Substitutions in a minibinder against a peroxiredoxin

The target was a peroxiredoxin from Pseudomonadota.

Target sequence: MTGLTVIVTTPDRVRFRAGLTLAIAQRALGGRVRLYCHEASVALLTQALRDDDDSAALASAGLPDRQGLIAMAQANGVTLIACQTGMAMMGLAMDGLADGVEAGGMMGLLADLGDDRLVTV

Starting binder sequence: NHAAERDELLAEFAAEARRRLAGVPIEIIRDPSPDPDVVRVTVRIDDRELKFLLSLKMNREAQVEWVVAMLIGFARAIERQRRRRQ

Folding the sequences together gives this model.
């Protein structure tokens, strides 16, 4: 199965949910899946002590929130990558990100792209 | 308390999944979870797995409906892949 690399370009939770959903679905059907958060979108990979503003509404609808989707993606074997430039921009260290997130960069991501489909969200 | 509630949530999911996917040989496996509010589940069909989370904090009926809908899509995709290999 051809692999997939997803680039998240903005810190938009709606787009991020779409990216994670795409990643989980592709991973379940086979092939490697990487999801890379570019620059400010690294903030979407944070682990928070408090729920997001929309977590209660999502829970009432029977849907996982942002942190729940991150956990689901990782459980299915999706690789989550934080942009090193983005971490510097946002003042984030690895211990502020969800467990298992890797640090990386755009050049390294593309150098290892191979035959993956490439999608931006 | 939480243990009984987790058992009930898993049982409700499993019953609905087997009803909606009747005729598909699914295996439902509970995985360890570090969060006492979360039930981690693996569903295996053939050589494929889909992993997801159920939560005591989420609407019970709505979450079961959502994950079962995902499983229906998963099962259909596996069947399409099998037919294409034949």
């Amino acid at each position: 199965m051809t692999g997939l690399t997803v680039i998240v370009t903005t810190p938009d939770r709606v787009r991020f949910r779409a990216g994670l959903t795409l990643a989980i679905a592709q991973r379940a059907l086979g092939g490697r899946v990487r999801l890379y958060c570019h620059e400010a979108s690294v903030a979407l990979l944070t682990q928070a002590l408090r729920d997001d503003d929309d977590s209660a509404a999502l829970a009432s609808a029977g849907l996982p929130d942002r942190q729940g989707l991150i956990a689901m993606a990782q459980a299915n074997g999706v690789t989550l990558i934080a942009c090193q430039t983005g971490m510097a921009m946002m003042g984030l260290a690895m211990d502020g990100l969800a467990d298992g997130v890797e640090a990386g960069g755009m050049m390294g991501l593309l150098a290892d792209l191979g035959d993956d489909r490439l999608v931006t969200v | 308390n939480h243990a009984a509630e987790r058992d009930e949530l898993l049982a409700e999911f499993a019953a609905e999944a087997r009803r909606r996917l009747a005729g598909v040989p699914i295996e439902i496996i509970r995985d360890p979870s570090p969060d006492p509010d979360v039930v981690r589940v693996t569903v295996r069909i053939d050589d494929r797995e889909l992993k997801f989370l159920l939560s005591l904090k989420m609407n019970r009926e709505a979450q079961v409906e959502w994950v079962v809908a995902m499983l229906i899509g998963f099962a259909r995709a596996i069947e399409r892949q099998r037919r294409r290999r034949q």

All structures and changes in binding were predicted by computation, and none was confirmed by measurement.

Design 1 made p.Lys51Gln in the binder's third strand, where lysine lay against target Ala75 and formed a backbone hydrogen bond to Asn76. Predicted affinity decreased relative to the starting binder, which remained the baseline. Glutamine kept both interactions, but binder Leu53 lost contact with target Met72, a possible indirect cause.

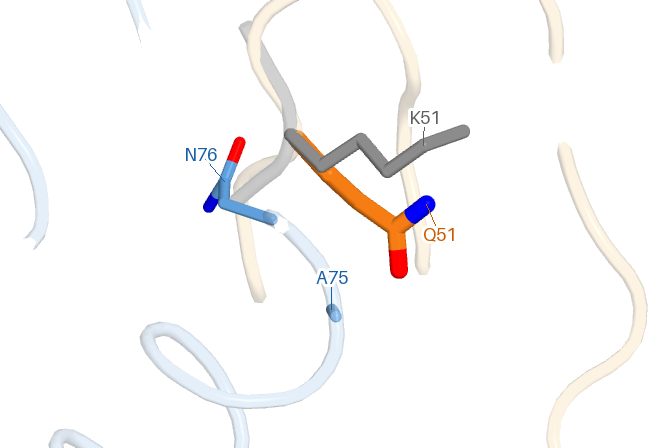
Binder p.Lys51Gln with target Ala75 and Asn76, showing the old side chain in gray, the new one in orange and the target residues in blue. The close-ups each come from a single predicted structure, whose polar contacts are dashed; the text goes by what most predictions agree on, which may be fewer bonds.

Design 2 tried p.Asp37Glu at a binder loop position with no persistent target contact. Binding held steady in the model. Glutamate made no lasting contact either, so the longer side chain probably had nothing to act on.

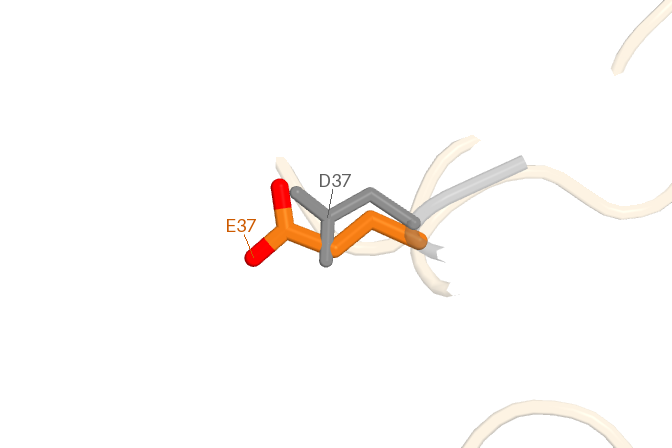
Binder p.Asp37Glu, with no target residue near enough to draw.

Design 3 introduced p.Gln63Arg in the binder's second helix, where glutamine rested on target Gly62. The predicted hold was neither tighter nor looser. Arginine gave up that contact and binder Met58 left target Ala59, but new interactions elsewhere, with target Ala28, Ser60 and Leu69, may have compensated.

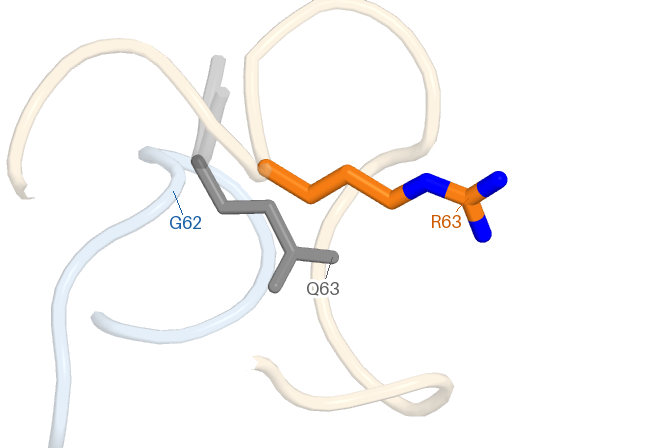
Binder p.Gln63Arg with target Gly62.

Design 4 combined p.Lys51Phe and p.Asn59Thr. The lysine had engaged target Ala75 and Asn76, while the loop asparagine touched target Ser60 and shared a backbone-to-backbone hydrogen bond with target Ala59. The modelled variant looked like a far worse binder than the baseline. Those interactions all survived, phenylalanine also reached target Met72, and threonine added a hydrogen bond to the Ser60 backbone. The contacts did not explain the loss.

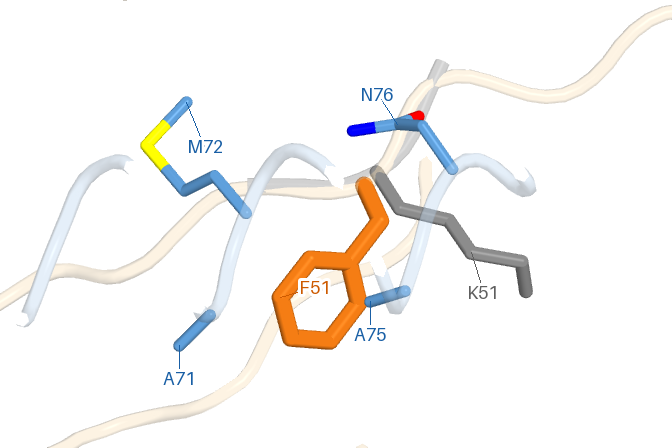
Binder p.Lys51Phe with target Ala71, Met72, Ala75 and Asn76.

Design 5 paired p.Asn59Tyr, beside target Ala59 and Ser60, with p.Trp66Phe in the second helix, where tryptophan covered target Leu63, Pro64 and Met72. The pair was predicted to give a poorer binder. Tyrosine preserved the loop contacts, but phenylalanine fell short of Met72, and binder Met58 lost Pro64. Reduced nonpolar coverage with nothing in exchange may have contributed, although neither substitution was tested alone.

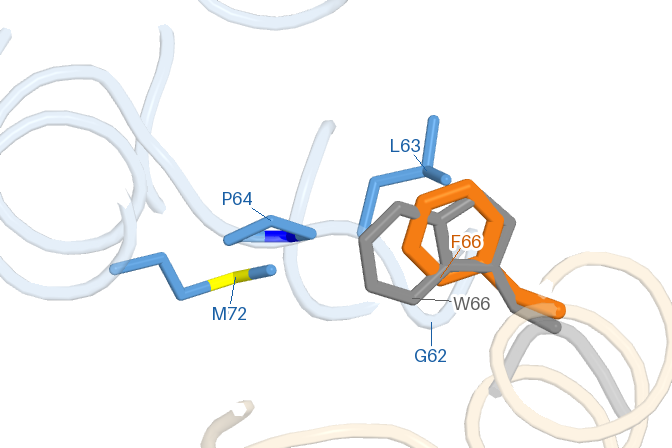
Binder p.Trp66Phe with target Gly62, Leu63, Pro64 and Met72.

Design 6 made p.Ala62Val and p.Phe74Ala in the second helix. The alanine had grazed target Ala61 and Gly62, and the phenylalanine had leaned on target Ala28. The model estimated that binding was greatly diminished. The binder could not be placed reliably, leaving its new contacts unknown. A cavity left by the ring or crowding by the branched valine could have been responsible.

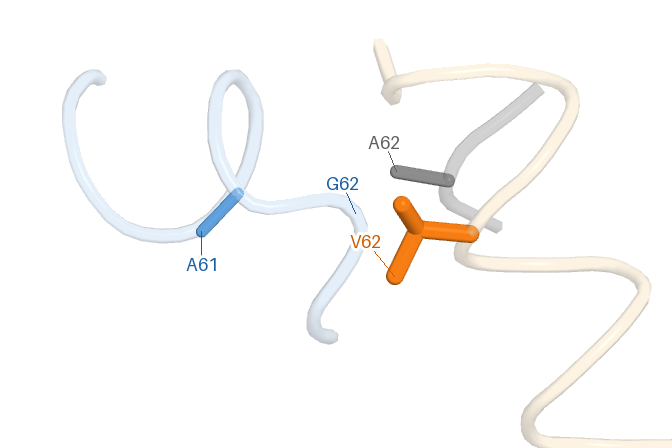
Binder p.Ala62Val with target Ala61 and Gly62.

Design 7 carried p.Trp66Asn, removing the large ring that lay over target Leu63, Pro64 and Met72. Predicted affinity increased, and this design became the baseline. Asparagine hydrogen-bonded to the backbone of target Ala61 and Gly62. Such small residues leave the main chain accessible, so a short amide probably offered a good alternative to nonpolar packing where the target helix gave way to a loop.

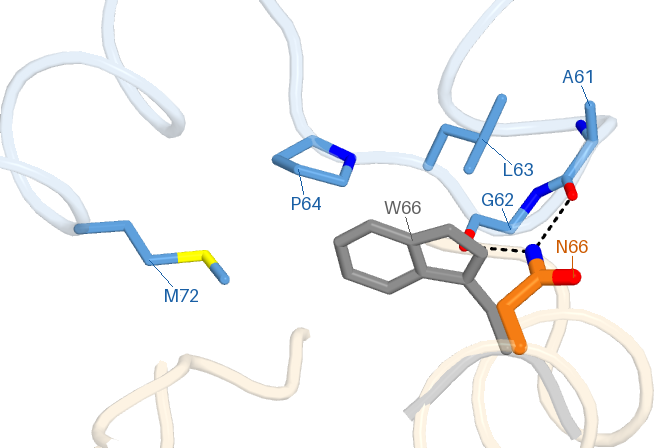
Binder p.Trp66Asn with target Ala61, Gly62, Leu63, Pro64 and Met72.

Design 8 tried p.Asn1Ser and p.Ala62Lys. The terminal asparagine had no stable target contact, and the alanine only brushed target Ser60, Ala61 and Gly62. Modelled binding stayed about level, and neither substitution was kept. Serine remained unengaged, while the new lysine settled against target Ala61 and binder Lys51 against target Asn76. These additions were apparently too peripheral to matter.

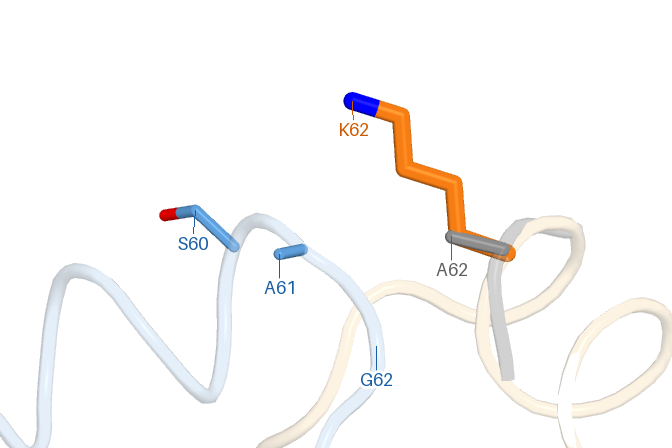
Binder p.Ala62Lys with target Ser60, Ala61 and Gly62.

Design 9 combined p.Asn59Phe, at the loop contact with target Ala59 and Ser60, and p.Ala77Gly, where the second helix met target Leu29. The predicted hold was much looser. Phenylalanine lay on target Gly62 instead, without the backbone bond to Ala59, and binder Gln63 and Asn66 lost their interactions with Gly62. Glycine scarcely reached Leu29. Both the rearranged loop contacts and glycine's tendency to destabilize helices were plausible causes.

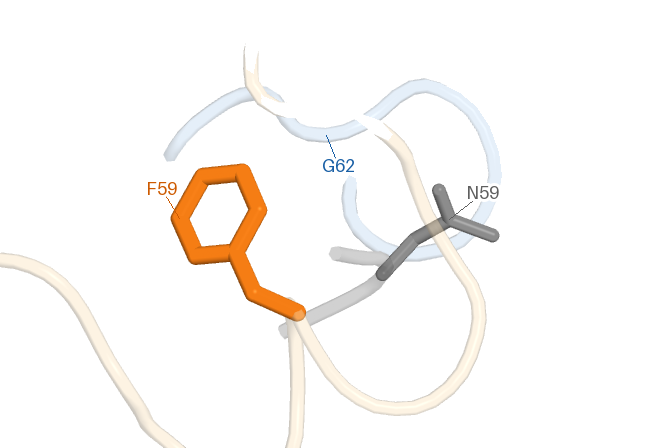
Binder p.Asn59Phe with target Gly62, the old binder superimposed on the new pose.

Design 10 made p.Ala77Lys and p.Gln81Met. Both original helix residues touched target Leu29, and the glutamine also hydrogen-bonded to its backbone. In the prediction, the variant looked like a worse binder than the baseline. Lysine maintained contact, but methionine only skimmed Leu29 and had no amide to make the bond, which may have accounted for the decline.

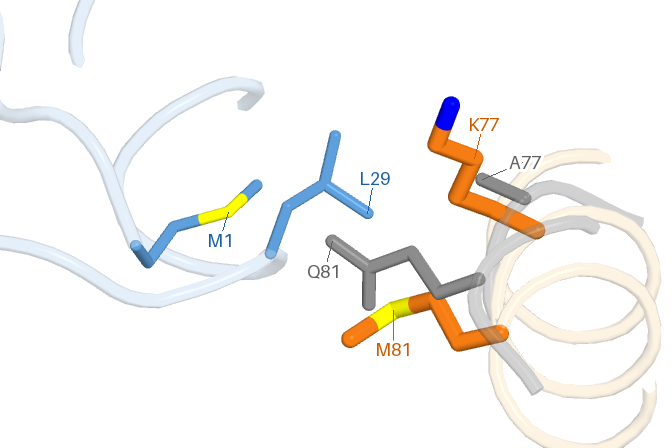
Binder p.Gln81Met and p.Ala77Lys with target Leu29.

Design 11 paired p.Asn59Phe with p.Phe74Gln, changing the loop residue beside target Ala59 and Ser60 and the ring on target Ala28. This was predicted to leave a far poorer binder. Both new residues retained their predecessors' contacts, but binder Phe52 lost target Met72 and binder Ala77 lost target Leu29, while the third strand gained contacts with Ala28. A polar residue at position 74 may have disturbed the surrounding nonpolar packing, but its effect could not be separated from the loop substitution.

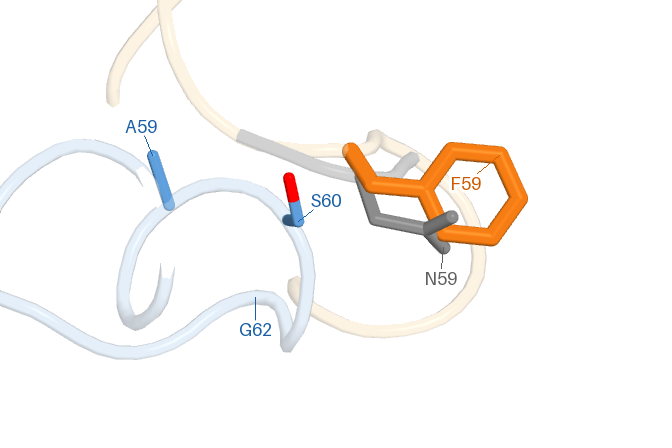
Binder p.Asn59Phe with target Ala59, Ser60 and Gly62.

Design 12 introduced p.Glu49Gln in the third strand, where glutamate made only glancing contact with target Ala28 and Asn76. The model estimated essentially no change in binding. Glutamine was equally marginal, suggesting that the negative charge mattered little there.

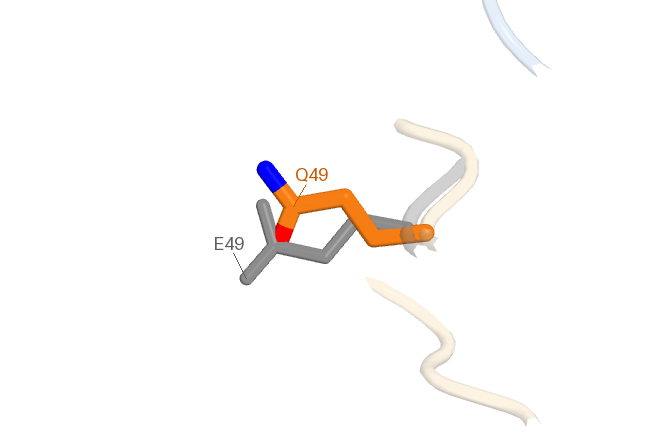
Binder p.Glu49Gln, with no target residue close enough to show.

Design 13 carried p.Glu49Leu and p.Asn66Arg. The glutamate had sat at the fringe of the interface, whereas the asparagine bonded to the backbone of target Ala61 and Gly62. Predicted affinity decreased sharply relative to the baseline, and no dependable bound arrangement emerged. Arginine may have been too long to reproduce those bonds, though an effect of the leucine could not be excluded.

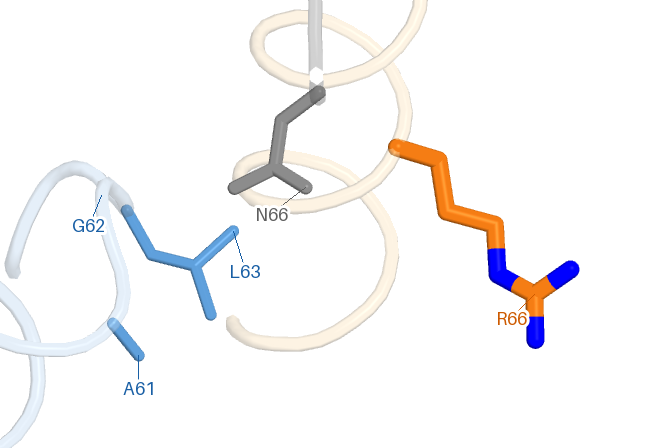
Binder p.Asn66Arg with target Ala61, Gly62 and Leu63, the variant superimposed on the earlier design's pose.

Design 14 tried p.Lys51Ala, beside target Ala75 and Asn76, and p.Met58Arg, where the loop methionine nestled against target Ala59, Gly62 and Leu63. Computed binding held steady, so the baseline stood. Alanine kept the Ala75 contact and the backbone bond, which evidently needed no long side chain. Arginine kept methionine's contacts and added target Pro64, perhaps through its nonpolar stem. Binder Arg40 also engaged Ala75, so gains could have masked losses.

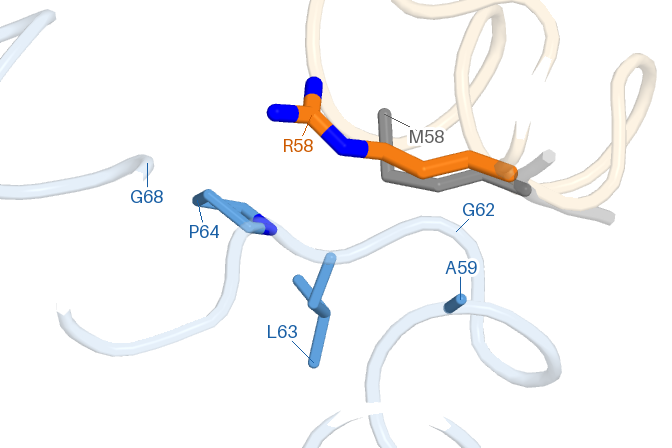
Binder p.Met58Arg with target Ala59, Gly62, Leu63, Pro64 and Gly68.

Design 15 combined p.Met58Leu and p.Val67Ala. The methionine had touched target Ala59, Gly62 and Leu63, while the helix valine had no sustained target contact. The predicted hold was tighter, and both substitutions joined Asn66 in the baseline. Leucine met the same target residues, and alanine stayed out of the interface. The binder's third strand gained packing against target Ala71 and Asn76 while losing some against Gly68 and Met72. The less flexible leucine or a resettling of the helix around alanine might have helped, but neither was isolated.

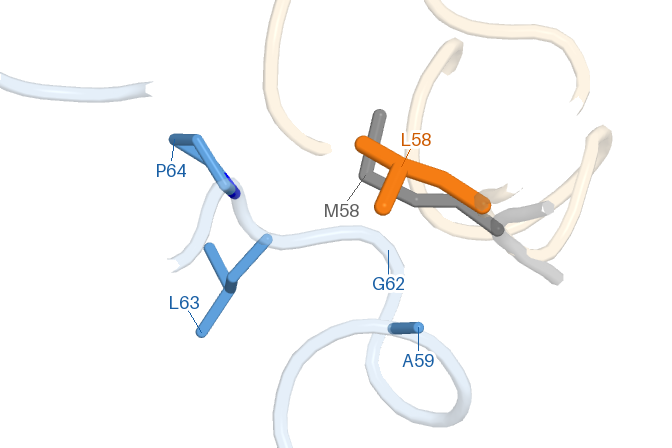
Binder p.Met58Leu with target Ala59, Gly62, Leu63 and Pro64.

Design 16 made p.Gln63Gly and p.Ala77Glu, at helix positions that contacted target Gly62 and Leu29, respectively. The modelled variant looked like a worse binder than the baseline. Glycine hardly reached Gly62, and although glutamate still touched Leu29, binder Gln81 lost its bond to that residue's backbone. Binder Lys51 also stopped packing against target Asn76. The missing bond or a more flexible helix could have explained the result.

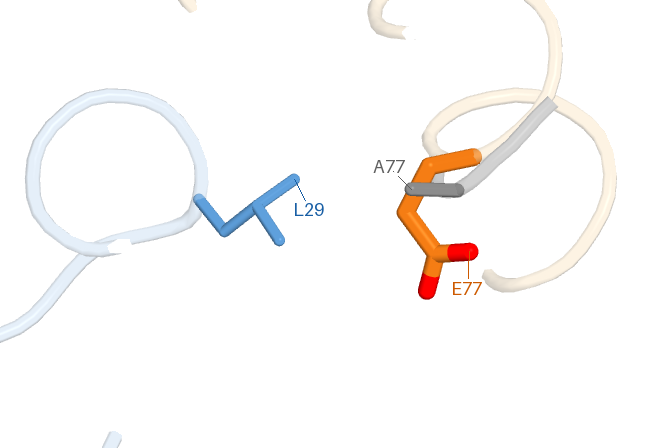
Binder p.Ala77Glu with target Leu29.

Design 17 restored the original residue with p.Asn66Trp, replacing an asparagine that bonded to the backbone of target Ala61 and Gly62 and touched Leu63. Binding was predicted to be about unchanged, and asparagine was retained. Tryptophan again covered target Leu63, Pro64 and Met72, and binder Phe52 regained Met72. Packing apparently balanced the lost hydrogen bonds this time, suggesting that asparagine's earlier advantage depended on the residues at binder positions 58 and 67.

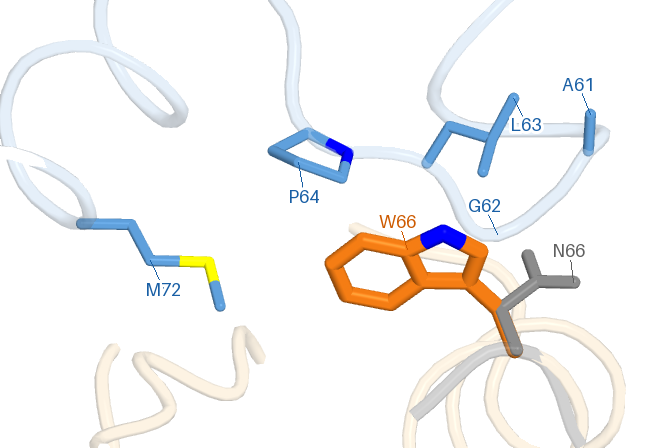
Binder p.Asn66Trp with target Ala61, Gly62, Leu63, Pro64 and Met72.

Design 18 introduced p.Leu50Phe in the third strand, where leucine sat against target Ala28. The model estimated that this diminished binding. Phenylalanine reached target Ile24, Met72 and Asn76 as well as Ala28, but binder Lys51 lost its packing against Asn76 and binder Ala77 left target Leu29. The larger ring may have wedged neighbouring parts of the interface apart.

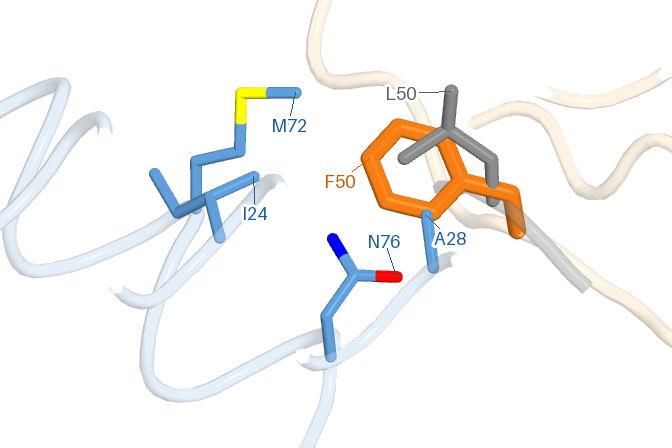
Binder p.Leu50Phe with target Ile24, Ala28, Met72 and Asn76.

Design 19 carried p.Leu50Ser and p.Lys51Asn, replacing the leucine on target Ala28 and the lysine on target Ala75 and Asn76. Predicted affinity fell far below that of the baseline. No trustworthy complex was obtained, so contacts could not be assigned. Two short polar residues may have stripped the strand of nonpolar support and made it less stable.

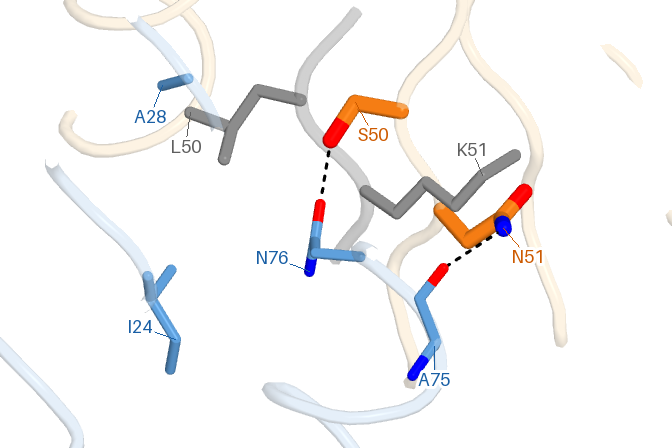
Binder p.Lys51Asn and p.Leu50Ser with target Ile24, Ala28, Ala75 and Asn76.

The best design overall was design 15, which carried p.Met58Leu, p.Trp66Asn and p.Val67Ala. It was predicted to bind better than the starting binder, and its interface was modelled with confidence.

Final binder sequence: NHAAERDELLAEFAAEARRRLAGVPIEIIRDPSPDPDVVRVTVRIDDRELKFLLSLKLNREAQVENAVAMLIGFARAIERQRRRRQ

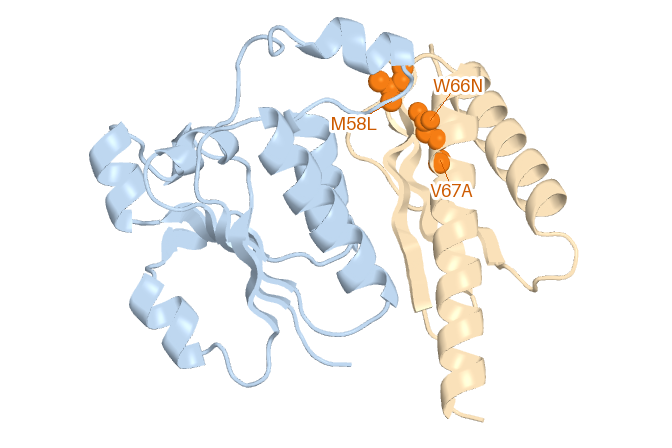
The whole final complex, with the target in pale blue, the binder in pale orange and the side chains that differ from the start as orange spheres.

The predictions favored a binder that combined modest nonpolar packing with hydrogen bonds to the target's backbone. Along target Ala59 to Leu63, this meant binder Leu58 (introduced with Ala67) and Gln63 for packing, Asn59 for backbone pairing, and a short amide at position 66, although tryptophan did about as well there in the final background. Around target Ala28 and Leu29, it meant nonpolar binder Leu50, Phe74 and Ala77, with Arg48 and Gln81 as hydrogen-bond donors. Binder Leu53 and Met70 covered target Met72, while binder Lys51, preferred over glutamine, engaged target Ala75 and Asn76.

The predictions argued against adding bulk merely to gain contacts, most clearly at binder position 50. From paired substitutions only, they also disfavored replacing Asn59, Phe74 or Gln81, putting glycine in the second helix, placing phenylalanine or arginine at position 66, and using short polar residues at positions 50 and 51. Conservative changes at binder positions 1, 37 and 49, outside the interface or at its edge, offered no predicted benefit.